The target was the TRAM domain of the mouse mitochondrial tRNA methylthiotransferase CDK5RAP1.

Target sequence: KTSVGCSQLVLVEGFSKRSTTDLCGRNDANLKVIFPDAEVEDITNPGLKVRAQPGDYVLVKITSASSQTLKGHILC

Starting antibody Fv, numbered sequentially along each chain: VH: QVQLQQWGAGLLKPSETLSLTCAVYGGSLSNALHSWIRQPPGKGLEWIGEIDHEGYTSYNPSLKSRVTMSVDTSKNQFSLKVSSVTAADTAVYFCARRNYISLALYVWGKGTTVTVSS VL: QSVLTQPPSASGTPGQRVSISCSGSSSKIGGDHVWWYQQLPGTAPKLLIFGKGRRPSGVPDRFSGSKSGTSASLAISGLRSEDEADYYCAAIDVSLNAGVFGTGTKVTVL

The two are predicted to dock like this:
Amino acid sequence: KTSVGCSQLVLVEGFSKRSTTDLCGRNDANLKVIFPDAEVEDITNPGLKVRAQPGDYVLVKITSASSQTLKGHILC
Amino acid sequence: QVQLQQWGAGLLKPSETLSLTCAVYGGSLSNALHSWIRQPPGKGLEWIGEIDHEGYTSYNPSLKSRVTMSVDTSKNQFSLKVSSVTAADTAVYFCARRNYISLALYVWGKGTTVTVSS
Amino acid sequence: QSVLTQPPSASGTPGQRVSISCSGSSSKIGGDHVWWYQQLPGTAPKLLIFGKGRRPSGVPDRFSGSKSGTSASLAISGLRSEDEADYYCAAIDVSLNAGVFGTGTKVTVL
């Protein structure tokens, strides 16, 4: 079952060790998911933006997959 | 402020196909997931499914065989079809918008009442 | 397949605190995260609580959410007549990649 194209629920862990602009997290199968740090609408403070923080669950649209790592992005 | 406006036929006969459309104003289909939820009279909310701007979907397993969602990015709209309707499909149908970080359905349409007659 | 169970009703007098439980299976509802929606009679649902008990703009702080183990709770302190509504918890069932709503609780202000 391919995960490419689907949005997956990812528990954010922090920045990727390979890039200071990418975040890293884990899906429910404990696969690493790498995605760019991005800003989305802050529904707590309209007109402002928020970024994903460690400990957040976020949805990541998957764009590529390897045996150990998925890559994707938050649509914003 | 993002707003959702929805429309579609409200009275159907059994075996017909329910078809509803929801338009996004003040925001883009590409910035969120968009959902359909229904509520039979006097009963609770039932999630039907979600769609992204590229047409990838996730559906309630109990409805999956009869449900199709689609997007029209040129019109900034998304749609729901439910085939082979029965009286059990009588409900108010809501469209909604889910934020990618909060995961919340933070904007809802006003609802469309659909009645399946005999 | 996940079911989020809520009591069908709850009630209180003005000024009291009312709590609504939401319990689900262990099919992993996003860790500490549960969402709460308020539905006033004849209207669409409205988001009250998201994430780890956060409130969107415009929701008063007398609404609070918490989670303990597999159970979540919405509390309404300082109950007011305008709080008379149906309340739904919600989550994402990770195993099914699908949204799920609780069974709903009607709150009556006596």
């Amino acid at each position: 079952k391919t995960s490419v194209g689907c949005s997956q629920l990812v528990l954010v862990e922090g920045f990727s060790k390979r890039s200071t602009t990418d975040l890293c997290g884990r899906n429910d199968a404990n696969l690493k998911v790498i995605f760019p740090d991005a800003e989305v609408e802050d529904i707590t403070n309209p007109g402002l933006k928020v970024r994903a923080q460690p400990g957040d669950y976020v949805l990541v649209k998957i764009t590529s997959a390897s045996s150990q790592t998925l890559k994707g992005h938050i649509l914003c | 402020q993002v707003q959702l406006q929805q429309w579609g036929a409200g009275l159907l006969k059994p075996s017909e196909t329910l078809s509803l459309t929801c338009a996004v104003y003040g925001g883009s289909l590409s910035n969120a997931l968009h959902s359909w939820i229904r509520q039979p009279p006097g009963k609770g909310l039932e999630w039907i499914g979600e769609i992204d701007h590229e047409g990838y979907t996730s559906y309630n397993p109990s409805l999956k065989s009869r449900v199709t969602m689609s997007v029209d990015t040129s019109k900034n709209q998304f749609s729901l079809k439910v085939s082979s309707v029965t009286a059990a499909d009588t409900a108010v149908y809501f469209c909604a918008r889910r934020n990618y970080i909060s995961l919340a359905l933070y904007v809802w349409g006003k609802g469309t009442t659909v009645t399946v007659s005999s | 397949q996940s079911v989020l169970t809520q009591p069908p009703s709850a009630s209180g007098t003005p000024g009291q605190r009312v709590s609504i439980s939401c319990s689900g299976s262990s099919s992993k509802i996003g860790g500490d995260h549960v969402w709460w929606y308020q539905q006033l009679p004849g209207t669409a649902p409205k988001l009250l609580i998201f994430g780890k008990g956060r409130r969107p703009s415009g929701v008063p702080d007398r609404f609070s959410g918490s989670k303990s183990g597999t159970s979540a709770s919405l509390a309404i302190s300082g109950l007011r007549s305008e709080d008379e509504a149906d309340y739904y918890c919600a989550a994402i069932d990770v195993s099914l990649n699908a949204g799920v709503f609780g069974t709903g609780t009607k709150v009556t202000v006596l």

All structures and binding effects here, however plausible, were computed rather than measured.

## Round 1: heavy-chain 102

Heavy-chain S102R was classed as affinity-reducing in the prediction. The serine had rested against target I43, whereas the arginine variant could not be placed reliably. A long, charged side chain may have suited that spot poorly. The starting design remained the baseline.

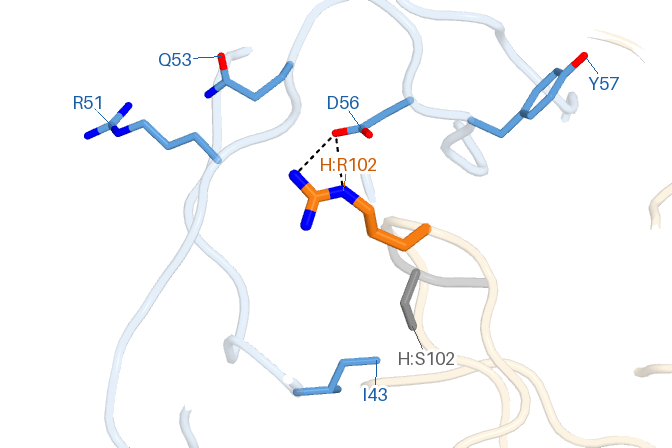
Heavy-chain S102R near target I43, R51 and D56, with the old side chain gray, the new one orange and target residues blue. The close-ups each come from a single predicted structure, whose polar contacts are dashed; the text follows the consensus of the predictions, so the two can differ.

## Round 2: heavy-chain 98 and 103

Heavy-chain R98F+L103M rendered the binder far less potent in the model and was dropped. R98 had only grazed target L59, while L103 had lain across the target's Y57, V58 and L59 strand. No dependable structure emerged, so neither edit could be singled out.

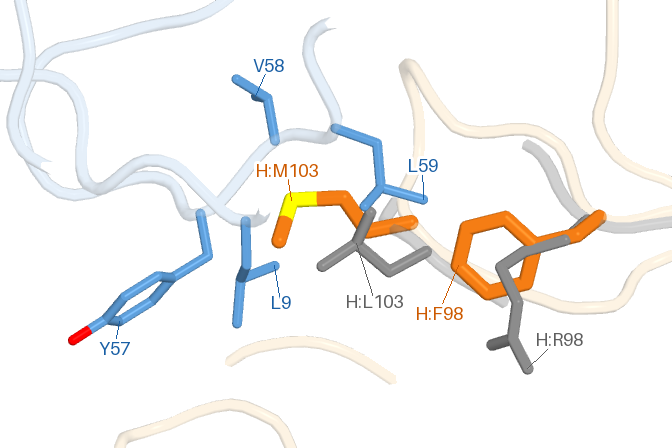
Heavy-chain R98F+L103M laid onto the baseline pose, with target L9, Y57, V58 and L59.

## Round 3: heavy-chain 99

The predicted effect of heavy-chain N99W on affinity was strongly detrimental, and the baseline stood. This CDR-H3 asparagine had hydrogen-bonded to the backbone of target E41. Tryptophan was perhaps too bulky to sit so near the main chain, though the variant's placement was uncertain.

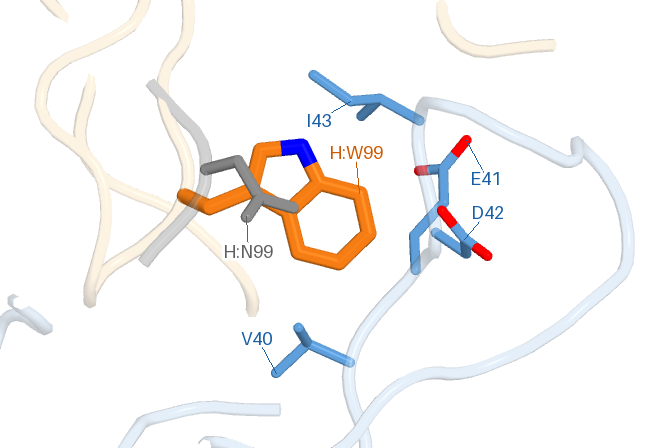
Heavy-chain N99W laid onto the baseline pose, beside target V40 to I43.

## Round 4: heavy-chain 98 and 102

Heavy-chain R98F+S102Q came out as favorable for predicted binding and became the baseline. F98 settled against target L59, which arginine had only brushed. Q102 kept the contact with target I43, reached V50, and hydrogen-bonded to D42 and the I43 backbone. Light-chain L47 and P56 also closed around target I43.

An aromatic ring suits a leucine surface, and glutamine reaches farther than serine, so either edit could have helped. R98F had also appeared in round 2, so its partner edit evidently mattered.

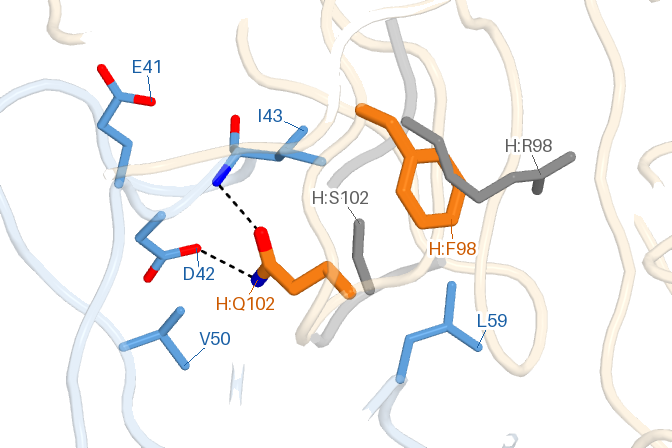
Heavy-chain R98F+S102Q with target D42, I43, V50 and L59.

## Round 5: heavy-chain 101 and 103

Heavy-chain I101L+L103I was predicted to be affinity-reducing and was set aside. L101 kept most of its pocket but lost target I74, and I103 held V58 while releasing L9, Y57 and L59. Heavy-chain D52 and E54 lost their salt bridges to target K61, and heavy-chain Q102 left target V50. Both edits merely moved a branch point, suggesting that shape mattered as well as hydrophobicity.

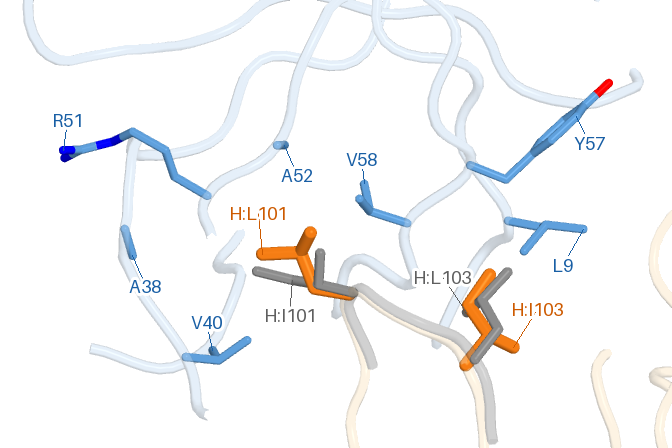
Heavy-chain I101L+L103I among target L9, V40, Y57 and V58.

## Round 6: heavy-chain 52 and 101

Heavy-chain D52W+I101M left the modelled binder about as potent as before and was not kept. W52 traded a salt bridge with target K61 for a hydrogen bond to S7 and broad contact with L59, V60, K61 and L75. M101 gained target A38 but lost V50. The added surface may have roughly offset the lost charge pair.

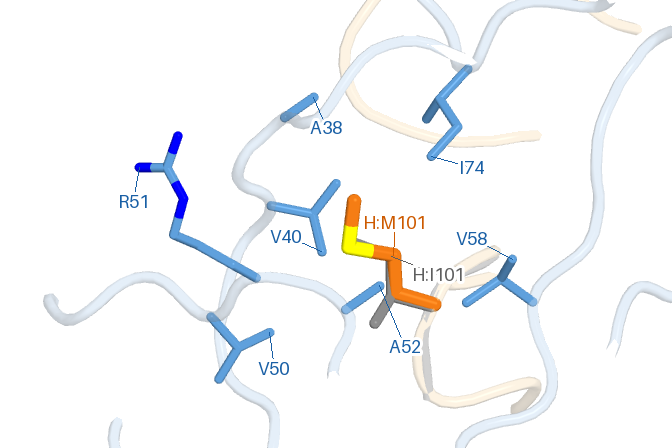
Heavy-chain I101M among target A38, V40, V50, V58 and I74.

## Round 7: heavy-chain 30 and 100

Little effect on affinity was expected from heavy-chain S30F+Y100I, so the baseline stayed. S30 had skimmed target L75, and F30 found no lasting partner. I100 still met target V40, I74 and L75, although tyrosine's main-chain hydrogen bond with L59 disappeared. An aromatic ring therefore seemed dispensable at position 100.

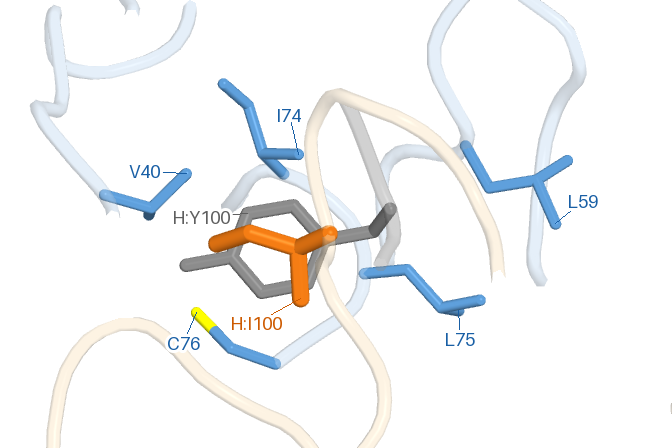
Heavy-chain Y100I with target V40, L59, I74 and L75.

## Round 8: heavy-chain 54 and 100

Heavy-chain E54R+Y100L was favorable for computed binding and was carried forward. L100 kept the main-chain bond with target L59 and nestled against L59 and I74, giving up V40 and L75. R54 only brushed target T63 and H73.

Target K61 lost its salt bridges to heavy-chain E54 and D52 but paired with heavy-chain E50, which also hydrogen-bonded to target S7. Heavy-chain L33 came against that lysine too. The gain could have reflected this rearrangement, the leucine's fit, or both.

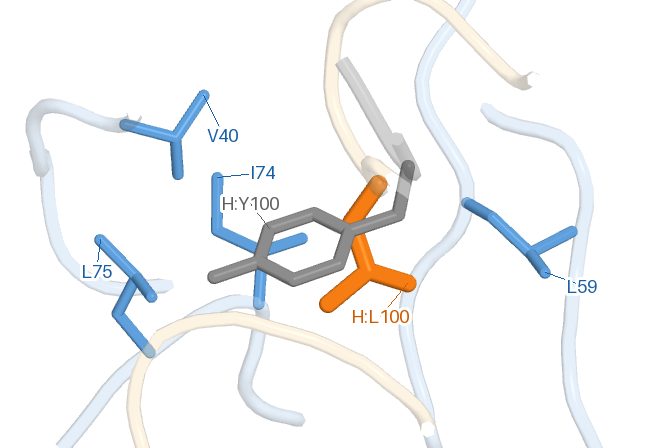
Heavy-chain Y100L with target V40, L59, I74 and L75.

## Round 9: light-chain 28

Light-chain K28N was classed as strongly affinity-reducing by the model and was discarded. The CDR-L1 lysine had touched target D28, while asparagine made no stable contact. Light-chain V94 and N97 also came away from target L9 and S7, respectively. Lysine's reach and positive charge may have helped hold this edge of the interface beside the aspartate.

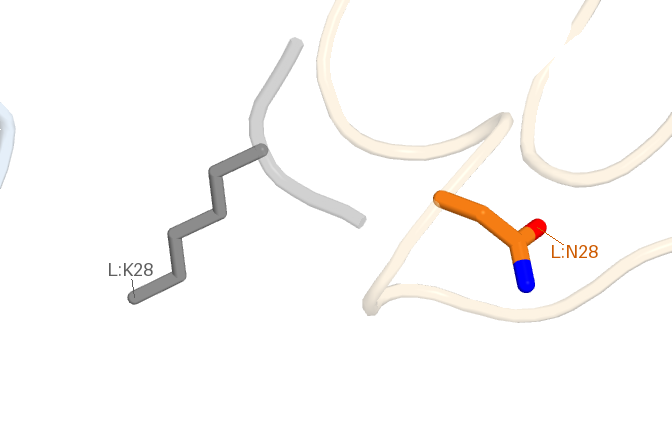
Light-chain K28N, with the old binder laid onto the new pose and no target residue close enough to draw.

## Round 10: heavy-chain 33 and 100

Heavy-chain L33Q+L100V made the binder neither clearly more nor less potent in the prediction, leaving the baseline in place. Q33 scarcely reached target K61, where leucine had rested. V100 touched target I74 and L75 but lost the main-chain bond with L59, and heavy-chain E50 released target S7 and K61. The contacts did not explain why these losses cost so little.

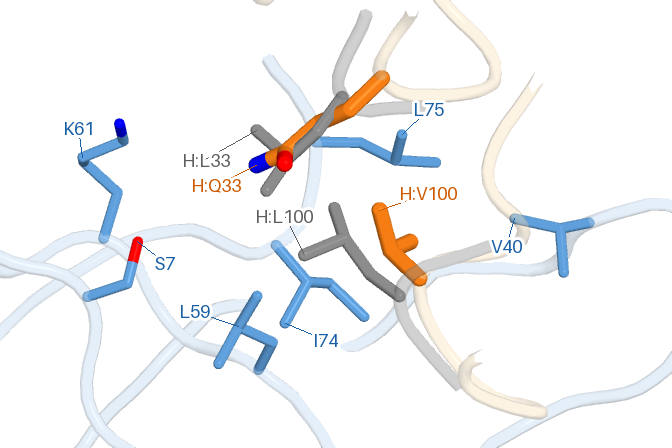
Heavy-chain L33Q+L100V with target S7, L59, K61, I74 and L75.

## Round 11: heavy-chain 102

The expected effect of heavy-chain Q102E on affinity was severely detrimental, so glutamine stayed. Q102 had hydrogen-bonded to target D42 and the I43 backbone, and the variant had no trustworthy pose. Glutamate is nearly the same shape but lacks the amide donor, and its charge was probably unwelcome near target E41 and D42.

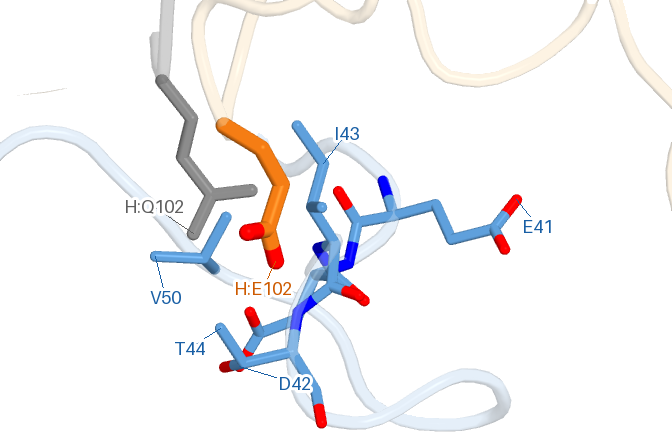
Heavy-chain Q102E laid onto the baseline pose, near target E41, D42, I43 and V50.

## Round 12: position 56 of both chains

Heavy-chain Y56D + light-chain P56F was highly unfavorable for predicted binding and was rejected. D56 exchanged tyrosine's contact with target G5 for a salt bridge to K61. Meanwhile heavy-chain E50 lost its bonds to target K61 and S7, and heavy-chain R54 brought a like charge near the lysine. Light-chain F56 met target I43, as proline had. The new bridge may have disrupted a better arrangement, though the phenylalanine could also have contributed.

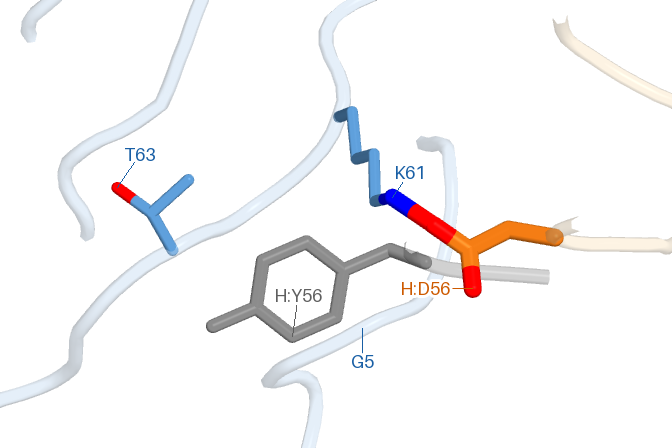
Heavy-chain Y56D with target G5, K61 and T63.

## Round 13: light-chain 28 and 56

Light-chain K28M+P56F was computed to be affinity-reducing, and the baseline held. Like asparagine earlier, methionine lost the contact with target D28. F56 stayed on target I43, but light-chain L47 left that residue, and light-chain S57 lost both its main-chain bond to it and its contact with target P46. The larger ring may have crowded the loop, although its effect was never isolated.

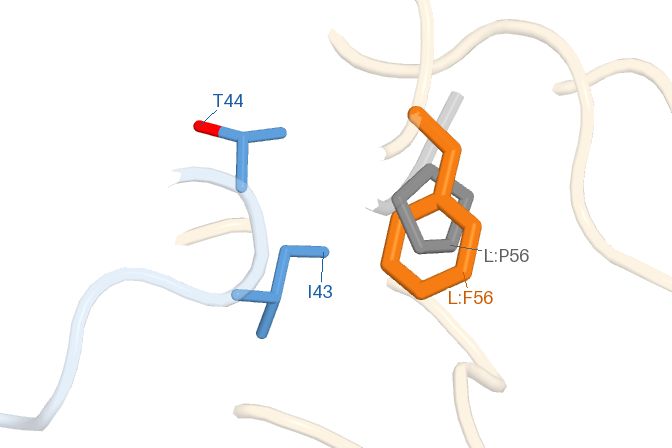
Light-chain P56F beside target I43 and T44.

## Round 14: heavy-chain 100

Heavy-chain L100Q rendered the binder far more potent in the model and became the baseline. Glutamine preserved leucine's contacts with target L59 and I74 and the main-chain bond to L59, while adding hydrogen bonds to the backbones of L59, H73 and L75. Heavy-chain N31 and L33 also gained contact with target C76 and L75, respectively. This hydrophobic-looking site apparently offered backbone groups that an amide could satisfy and an aliphatic side chain could not.

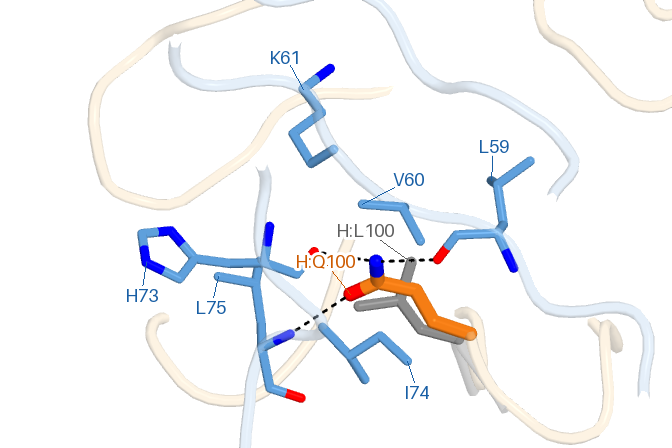
Heavy-chain L100Q with target L59, H73, I74 and L75.

## Round 15: heavy-chain 31 and 102

No appreciable effect on affinity was predicted for heavy-chain N31S+Q102H, and it was not adopted. S31 still touched target C76. H102 lay against target D42, I43 and V50 without glutamine's hydrogen bonds, suggesting that a largely uncharged ring could compensate by filling the space.

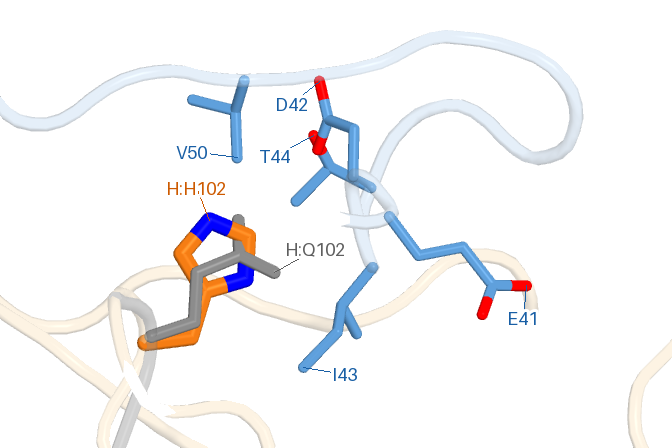
Heavy-chain Q102H with target D42, I43 and V50.

## Round 16: heavy-chain 31 and 100

Heavy-chain N31S+Q100Y was strongly unfavorable for modelled binding and was dropped. S31 slipped off target C76. Y100 covered target V40, I74 and L75, kept the main-chain bond with L59 and bonded to the I74 backbone, but glutamine's side-chain network was gone. Since N31S had been tolerated in the previous pair, losing the amide was the likelier cause.

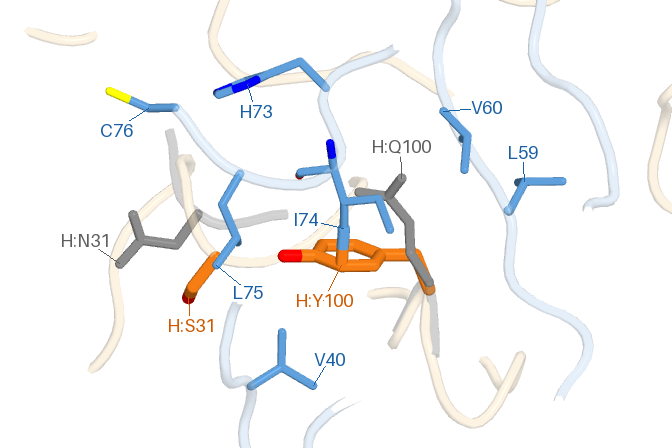
Heavy-chain N31S+Q100Y with target V40, L59 and H73 to C76.

## The resulting design

The best design was the round 14 baseline, predicted to bind far better than the start, from which it differed by heavy-chain E54R+R98F+Y100Q+S102Q. Its interface was modelled with confidence.

Final sequence: VH: QVQLQQWGAGLLKPSETLSLTCAVYGGSLSNALHSWIRQPPGKGLEWIGEIDHRGYTSYNPSLKSRVTMSVDTSKNQFSLKVSSVTAADTAVYFCARFNQIQLALYVWGKGTTVTVSS VL: QSVLTQPPSASGTPGQRVSISCSGSSSKIGGDHVWWYQQLPGTAPKLLIFGKGRRPSGVPDRFSGSKSGTSASLAISGLRSEDEADYYCAAIDVSLNAGVFGTGTKVTVL

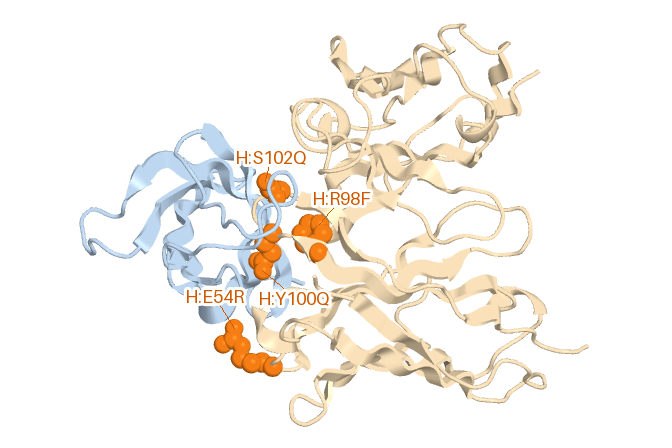
The final complex, with the target pale blue, the binder pale orange and side chains that differ from the start as orange spheres.

The predictions favored an interface carried by heavy-chain CDR-H3. The clearest preference was glutamine at 100, bonding to the target backbone at L59, H73 and L75. Around it they favored a compact asparagine at 99 beside target E41, isoleucine or perhaps methionine at 101 among target V40, V58 and I74, and leucine at 103 along the target's Y57 to L59 strand. Position 102 suited an uncharged polar residue, glutamine or possibly histidine, beside target D42 and I43. Phenylalanine at 98 and arginine at 54 were supported only as members of pairs.

At the edges, the favored design paired heavy-chain E50 with target K61, kept heavy-chain Y56 over target V4 and G5, surrounded target I43 with light-chain L47, F50, P56 and S57, and retained light-chain K28. The predictions argued against either charge at heavy-chain 102 and tryptophan at heavy-chain 99. Less certainly, since these came only in pairs, they also argued against replacing heavy-chain L103 or Y56, or enlarging light-chain P56.